Scientist: The target is an acylphosphatase from Bacillaceae, with this sequence: MRKHLTISGRVQGVGFRNSAQMRAKEMNLYGWVQNNDDGTVELEVEGKEERLNTFIQQLDEGLNKFINVEHMEIETMEDYGYDSFQTR

The starting binder is a nanobody of 125 residues: QVQLQESGGGLVQAGGSLRLSCTTSGFTSSIKTMSWFRQAPGEEREFVGAIIVNRSILDYADSVKGRFTISRDNAKNTFYLQMNSLKTEDTAVYYCAADVTGSWNITSEGKYDYWGQGTQVTVSS

Co-folded model of the target and the binder:
């Protein structure tokens, strides 16, 4: 399972991408994370459904004390075949 | 008794729009997630989209992203599926489903204990 996320809130300049990459690697999830020009964070994550959903719940809770997630827009799709998790 | 009632289905031309409603009643616990599923003849029921009500989180199947929007009117105990740019492939019976447990497995039909009876949407070319 793969999910594409667009995340709004206090999510840029607060260590979101680094924290997301570190956590995804710990959980054996693959994909990428990037900042968008509109202040949102965009990411794709793929892996086992239950592990993927746990990761997304942790993103929503905030991966550090400076992160505040206000909204997520998610697209659920089939696997692409990522073999790493990259900050881009 | 807990009830979900879909309405707003019908026949529409390709490229057209419909708004489905899911009216809820009889719930003693807060609805945590409301989802829409659909089933075409001879197919398994498939995920369309969901809203995690208390977190402003929306999830859509890739086949409908950008065309379908889920919203709610809490004052009317009603959830909506706005369907735009309809395609013949969208022809199906549409079901709403509710979860009161707060499961994050929102795309899995087996995680929903409360279902409506379904409403038919038919998209003609």

Where does it sit?

Colleague: Along a strand of the target, from V69 to M77, and against the neighbouring helix, from E49 to D60. The nanobody's CDR2 and the framework after it pair with the strand, backbone to backbone, while CDR3 meets the helix. Numbering is sequential along each chain, with no antibody scheme. Every structure and binding outcome here is a computational prediction, not a measurement.

Scientist: Call the best design so far the baseline, with each candidate made from it. Should T107->R be considered a downgrade?

Colleague: Yes, a large predicted downgrade. T107, in CDR3, hydrogen-bonds to target E49 and rests against target T76. With arginine there is no reliable pose, so its contacts are unknown. The long side chain may simply not fit.

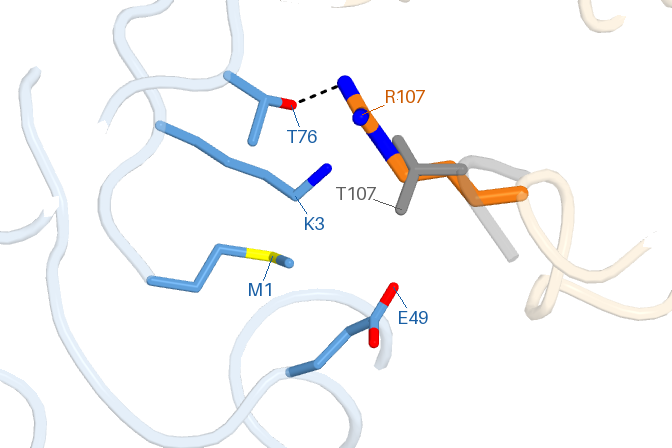
T107->R is shown with target M1, K3, E49 and T76, the old side chain in gray, the new one in orange and target residues in blue. These views use one predicted model apiece and draw its polar contacts as dashes; the text goes by what most predictions agree on, which may be fewer bonds.

Scientist: Does W104->T hurt or help binding?

Colleague: It is predicted to hurt badly. W104, also in CDR3, lies against I56, Q57 and D60 on the target helix, and its backbone hydrogen-bonds to target N53. The threonine candidate cannot be placed with confidence, plausibly because so small a side chain cannot cover that surface.

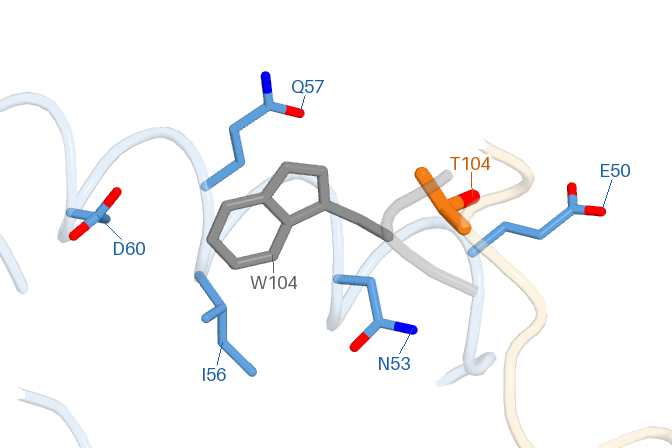
W104->T is shown with target N53, I56, Q57 and D60.

Scientist: Does D59->W tend to improve or spoil binding?

Colleague: It tends to spoil predicted binding. D59, in CDR2, forms a salt bridge with target K3, touches I74 and hydrogen-bonds to both the side chain and backbone of T76. Tryptophan still reaches all three target residues, but has no charge to pair with K3, which probably contributes.

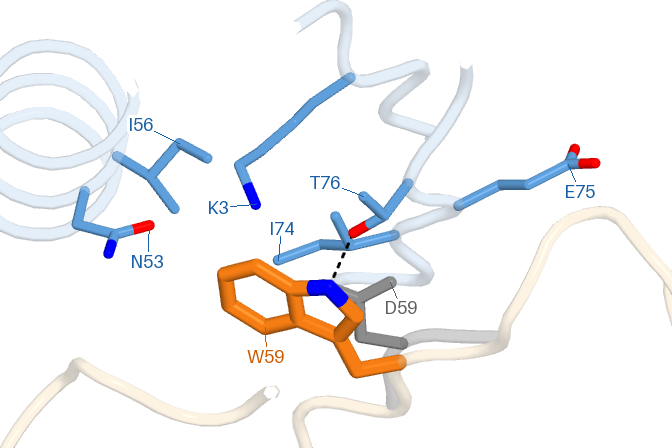
D59->W is shown with target K3, I74 and T76.

Scientist: Does D59->S outperform the baseline?

Colleague: No, it is predicted to underperform by a wide margin. Serine keeps the contact with target I74 but loses the salt bridge and the bonds to target T76. New packing between binder L58 and target H71, also seen with tryptophan, apparently cannot compensate.

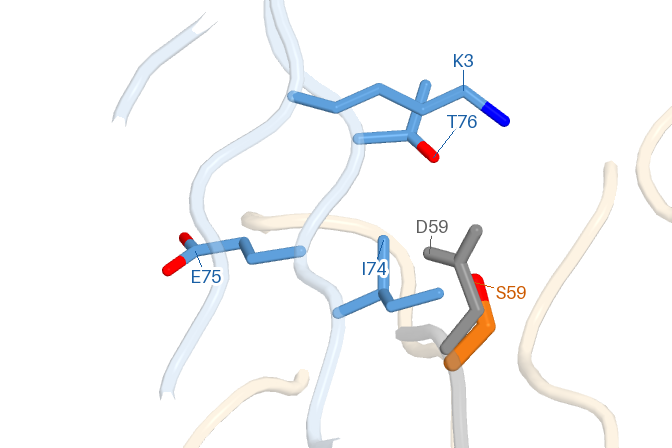
D59->S is shown with target K3, I74, E75 and T76.

Scientist: Is D59->E a downgrade?

Colleague: Yes, a large one in the predictions. Glutamate keeps the salt bridge to target K3 and a hydrogen bond to target T76, but loses the bond to that residue's backbone. Binder T107 also stops resting against it. Charge alone seems insufficient, and the extra methylene may disturb the local fit.

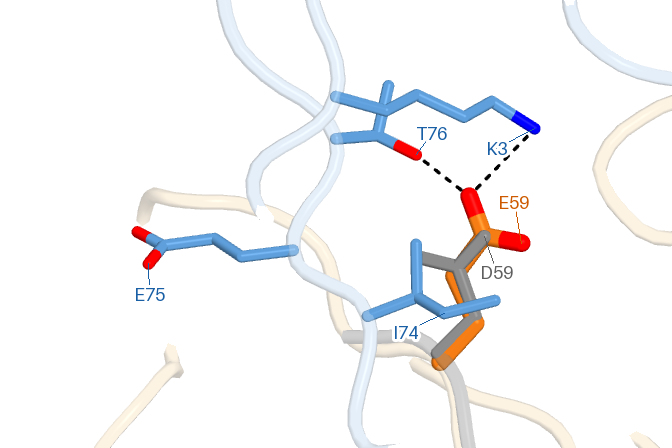
D59->E is shown with target K3, I74, E75 and T76.

Scientist: Say whether V53->P hurts or helps.

Colleague: It helps predicted binding and joins the baseline. Neither valine nor proline at this CDR2 position keeps a steady contact with the target, but nearby binder S56 gains packing against target H71. Proline restricts the backbone, so it may hold the loop in a shape suited to the target strand.

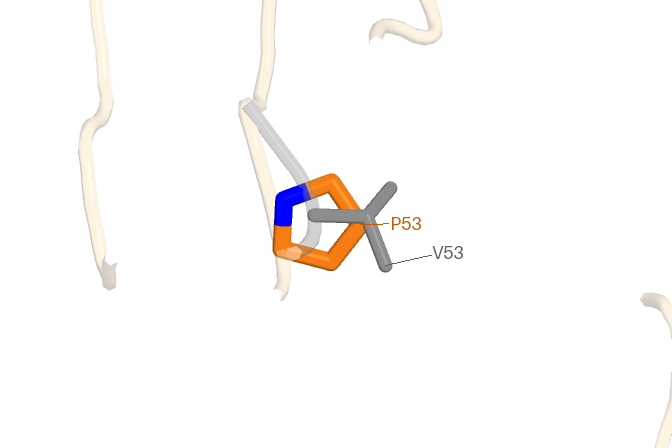
V53->P is shown, with no target residue close enough to be drawn.

Scientist: Would W104->Y improve or spoil binding?

Colleague: It is expected to improve it, and is carried forward. Tyrosine stays against target Q57 and D60, gives up tryptophan's contacts with target I56 and N53, and adds a hydrogen bond to D60. Binder N105 also settles against target N53. A ring tipped with a hydroxyl seems well suited to a surface that includes a carboxylate.

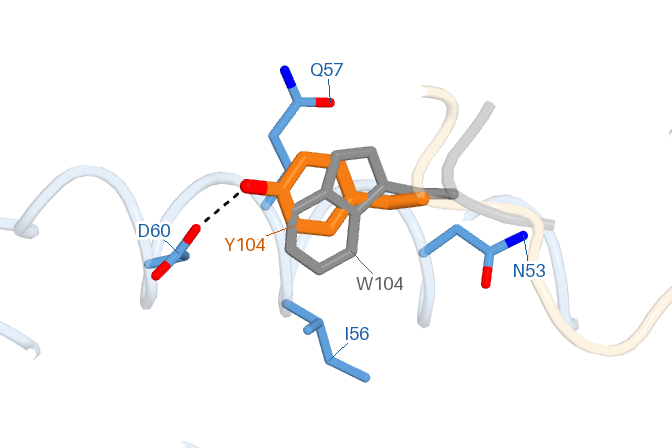
W104->Y is shown with target N53, I56, Q57 and D60.

Scientist: Does S56->G outperform this baseline?

Colleague: No, its computed binding is far worse. S56, in CDR2, lies against target H71 and hydrogen-bonds to it through both side chain and backbone. Glycine loses all of that, retaining only the backbone pairing with target M72. Its flexibility may also loosen the loop.

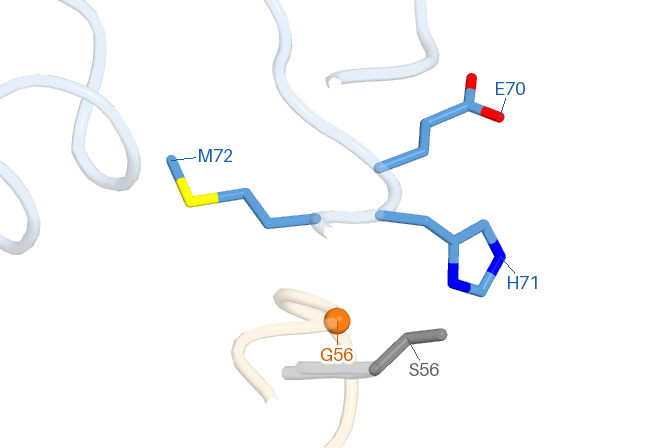
S56->G is shown with target E70, H71 and M72.

Scientist: Should we count Y104->F as a downgrade?

Colleague: Yes, a predicted downgrade. Phenylalanine lies against target I56 and Q57 but loses tyrosine's packing and hydrogen bond with target D60, and binder N105 no longer rests on target N53. Since the edit removes only the hydroxyl, that group probably matters.

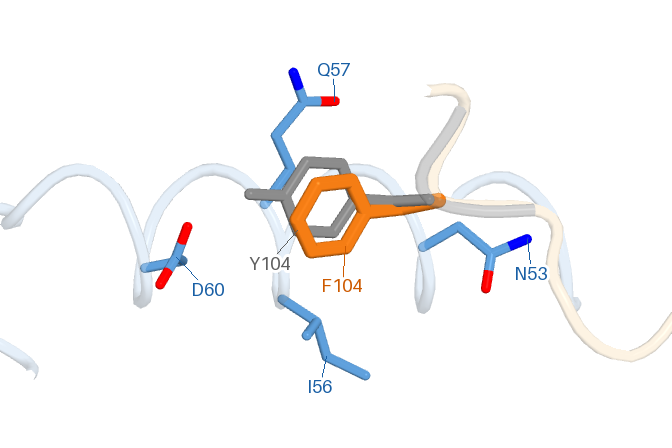
Y104->F is shown with target N53, I56, Q57 and D60.

Scientist: Does D59->Y hurt or help?

Colleague: It hurts predicted binding severely. Aspartate engages target K3, I74 and T76, whereas the tyrosine candidate has no trustworthy pose. Lost charge and altered shape may both matter, but bulk alone is a poor explanation, since the larger tryptophan costs less on the earlier baseline.

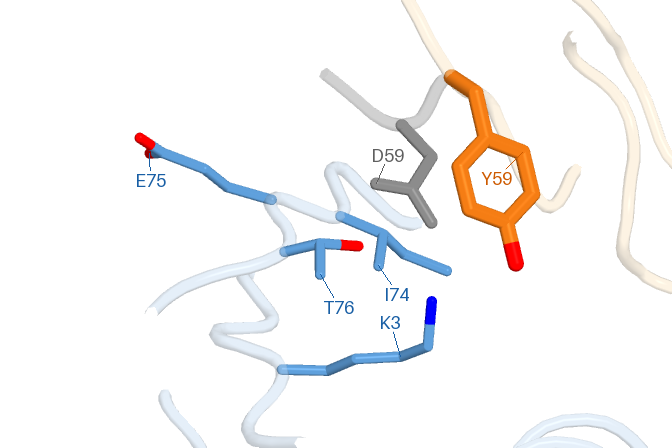
D59->Y is shown with target K3, I74, E75 and T76.

Scientist: Does T107->D tend to improve or spoil binding?

Colleague: It spoils it greatly, as modelled. Aspartate gains a salt bridge with target K3, but replaces threonine's hydrogen bond to target E49 with a negative charge close to that carboxylate. The repulsion and the lost bond seem to outweigh the new pairing.

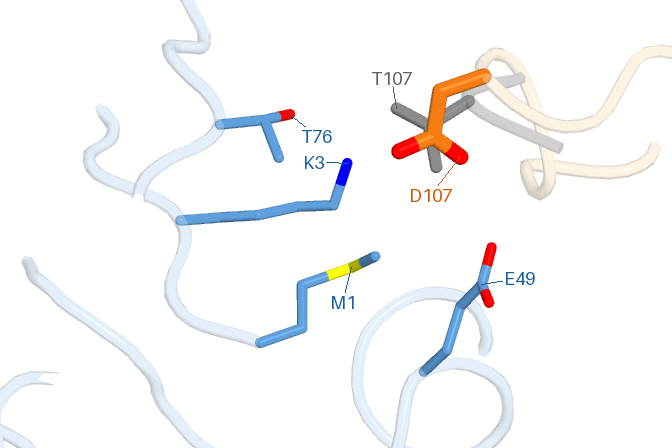
T107->D is shown with target M1, K3, E49 and T76.

Scientist: Does Y104->H do better than the baseline?

Colleague: No, it is predicted to do far worse. Histidine loses target D60 and only grazes target N53, T54 and Q57. Elsewhere, binder R55, K65 and N105 lose their links to target V69, E73 and N53, respectively. Such scattered losses suggest that the whole nanobody shifts.

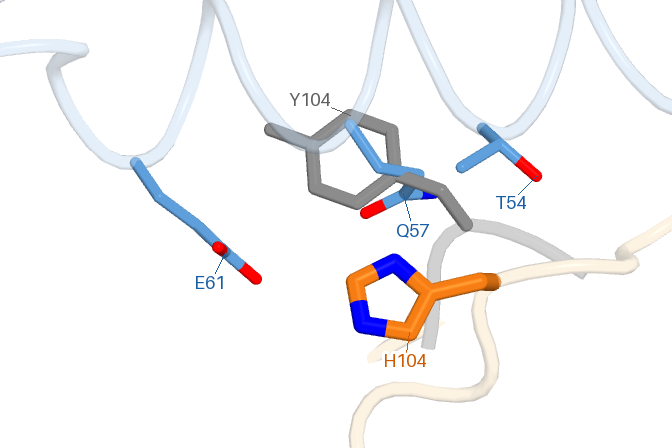
Y104->H is shown with target T54, Q57 and E61, with the old binder laid onto the new pose.

Scientist: Is Y104->S a step down?

Colleague: Yes, a steep one by prediction. Serine leaves target Q57 and D60 for E50 and N53, further along the helix. Contacts appear elsewhere, including binder L58 with target H71, but binder R55 and N105 lose hydrogen bonds and binder S56 loses its packing. Without the ring, the interface seems to rearrange unfavorably.

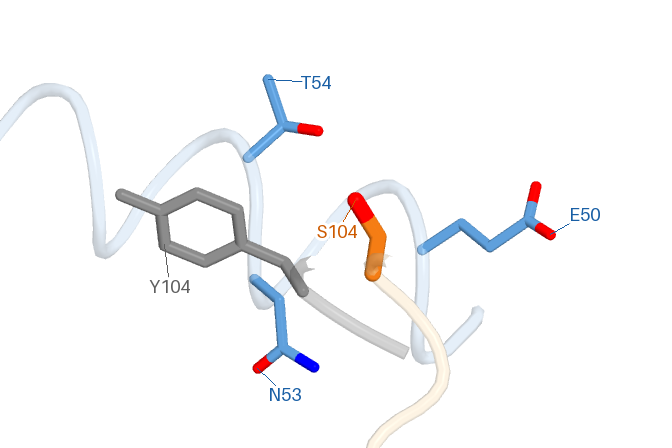
Y104->S is shown with target E50, N53 and T54, with the old binder laid onto the new pose.

Scientist: With P53 and Y104 in the binder, does T107->R hurt or help?

Colleague: It is again predicted to hurt badly. Threonine hydrogen-bonds to target E49, while arginine once more leaves the pose uncertain. An acidic neighbour on the target is evidently no guarantee that a positive side chain will suit the site.

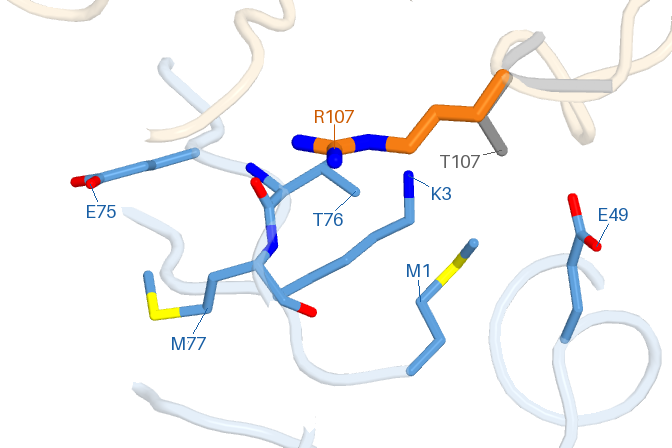
T107->R is shown with target K3, E49, E75 and T76, with the candidate laid onto the earlier design's pose.

Scientist: Would N105->D improve or spoil binding?

Colleague: It seems to do neither in the predictions, so the baseline keeps asparagine. This CDR3 residue hydrogen-bonds to target N53 in both forms. Aspartate loses the packing there and brings a like charge near target E49, and the contacts do not explain why that is tolerated.

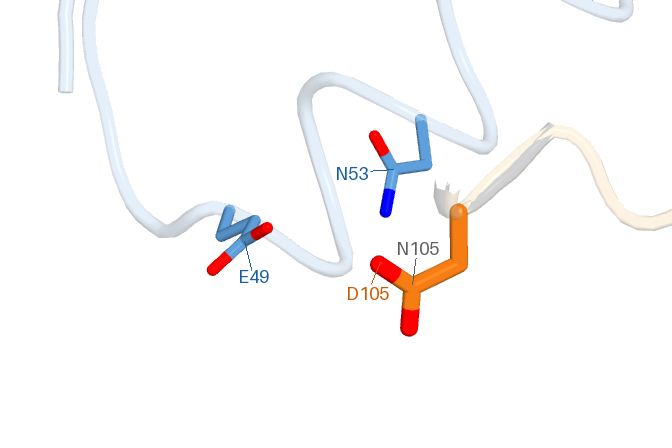
N105->D is shown with target E49 and N53.

Scientist: Does I106->M outperform the baseline?

Colleague: Yes, it is predicted to, and it becomes the new baseline. Isoleucine at this CDR3 position has no lasting target contact, and methionine only brushes target I74. Binder N105 even loses its hydrogen bond to target N53, so the contacts do not account for the gain.

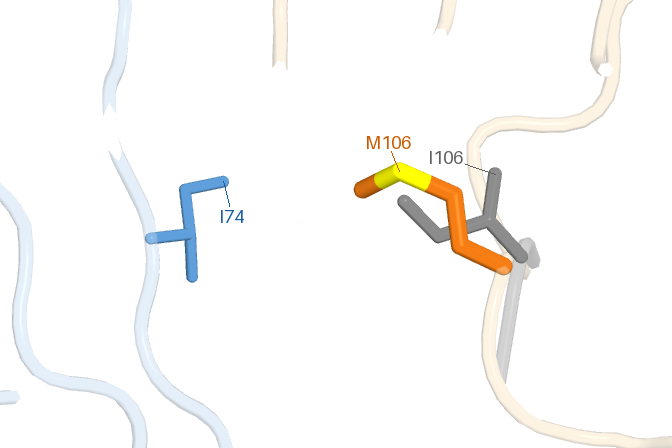
I106->M is shown with target I74.

Scientist: On this baseline, should D59->S be considered a downgrade?

Colleague: Yes, a predicted downgrade, though less severe than before. Serine again touches target I74 while losing the salt bridge to target K3 and the hydrogen bond to target T76. Binder I57 gains contact with target I74, apparently too little to replace them.

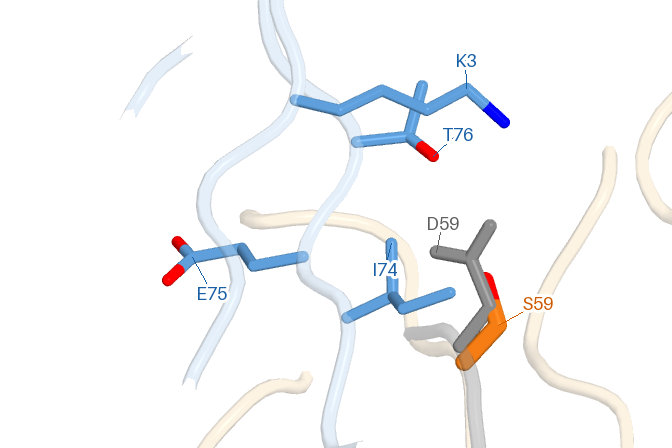
D59->S is shown with target K3, I74, E75 and T76.

Scientist: Say whether Y104->N hurts or helps.

Colleague: It hurts modelled binding greatly. In this baseline, tyrosine covers target I56, Q57 and D60 and hydrogen-bonds to D60. Asparagine instead bonds to target E50, N53 and T54, while the backbones of binder M106 and T107 bond to target E49. Binder S56, N105 and T107 lose their packing against target H71, N53 and T76, respectively. The added hydrogen bonds seem a poor exchange for the ring's fit.

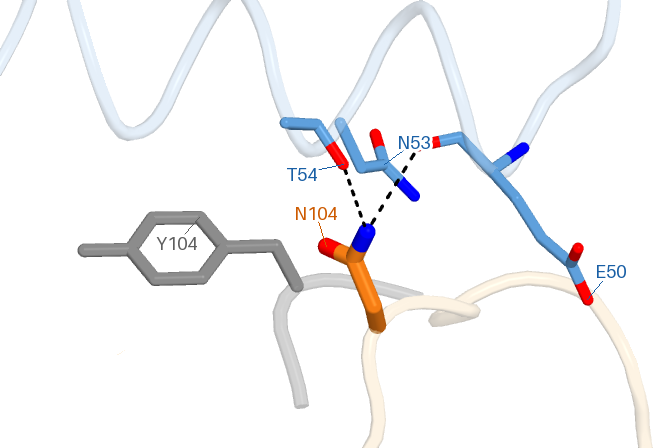
Y104->N is shown with target E50, N53 and T54, with the old binder laid onto the new pose.

Scientist: Which design is best overall?

Colleague: The one carrying V53->P, W104->Y and I106->M. Its predicted binding is far better than the starting design's, and its interface is modelled with confidence. Its sequence is: QVQLQESGGGLVQAGGSLRLSCTTSGFTSSIKTMSWFRQAPGEEREFVGAIIPNRSILDYADSVKGRFTISRDNAKNTFYLQMNSLKTEDTAVYYCAADVTGSYNMTSEGKYDYWGQGTQVTVSS

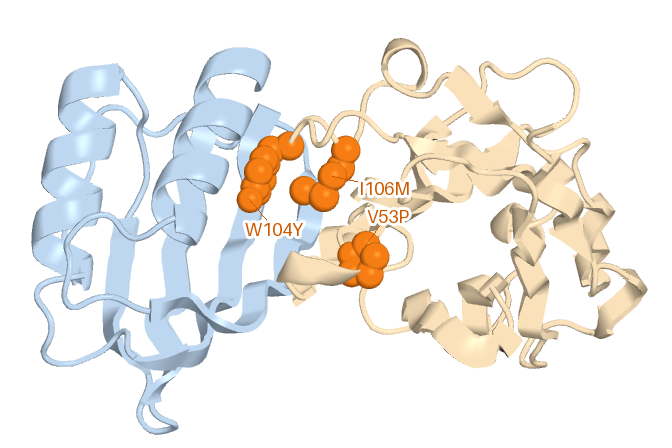
The whole final complex is shown with the target in pale blue, the binder in pale orange and the side chains from V53->P, W104->Y and I106->M as orange spheres.

Scientist: So what does this target want from a binder?

Colleague: The predictions favor a binder that pairs with the target strand while covering the helix. Binder S56, L58, Y60 and D62 make backbone hydrogen bonds along target M72, I74 and T76. Binder R55 and K65 add salt bridges to target D60 and E73, though no edit tests their worth.

Among the binder's side chains, the predictions favor serine at 56 against target H71, aspartate at 59 between target K3 and T76, and threonine at 107 beside target E49. At 104 they favor a large aromatic ring, best of all tyrosine, which can also hydrogen-bond to target D60. Proline at binder position 53 and methionine at 106 are favored despite little or no direct contact, and 105 accepts asparagine or aspartate.

They argue against glycine at 56, arginine or aspartate at 107, and histidine or small polar residues at 104. Every replacement tried at 59 weakens predicted binding, even glutamate, so that site appears to need both the charge and the short reach of aspartate.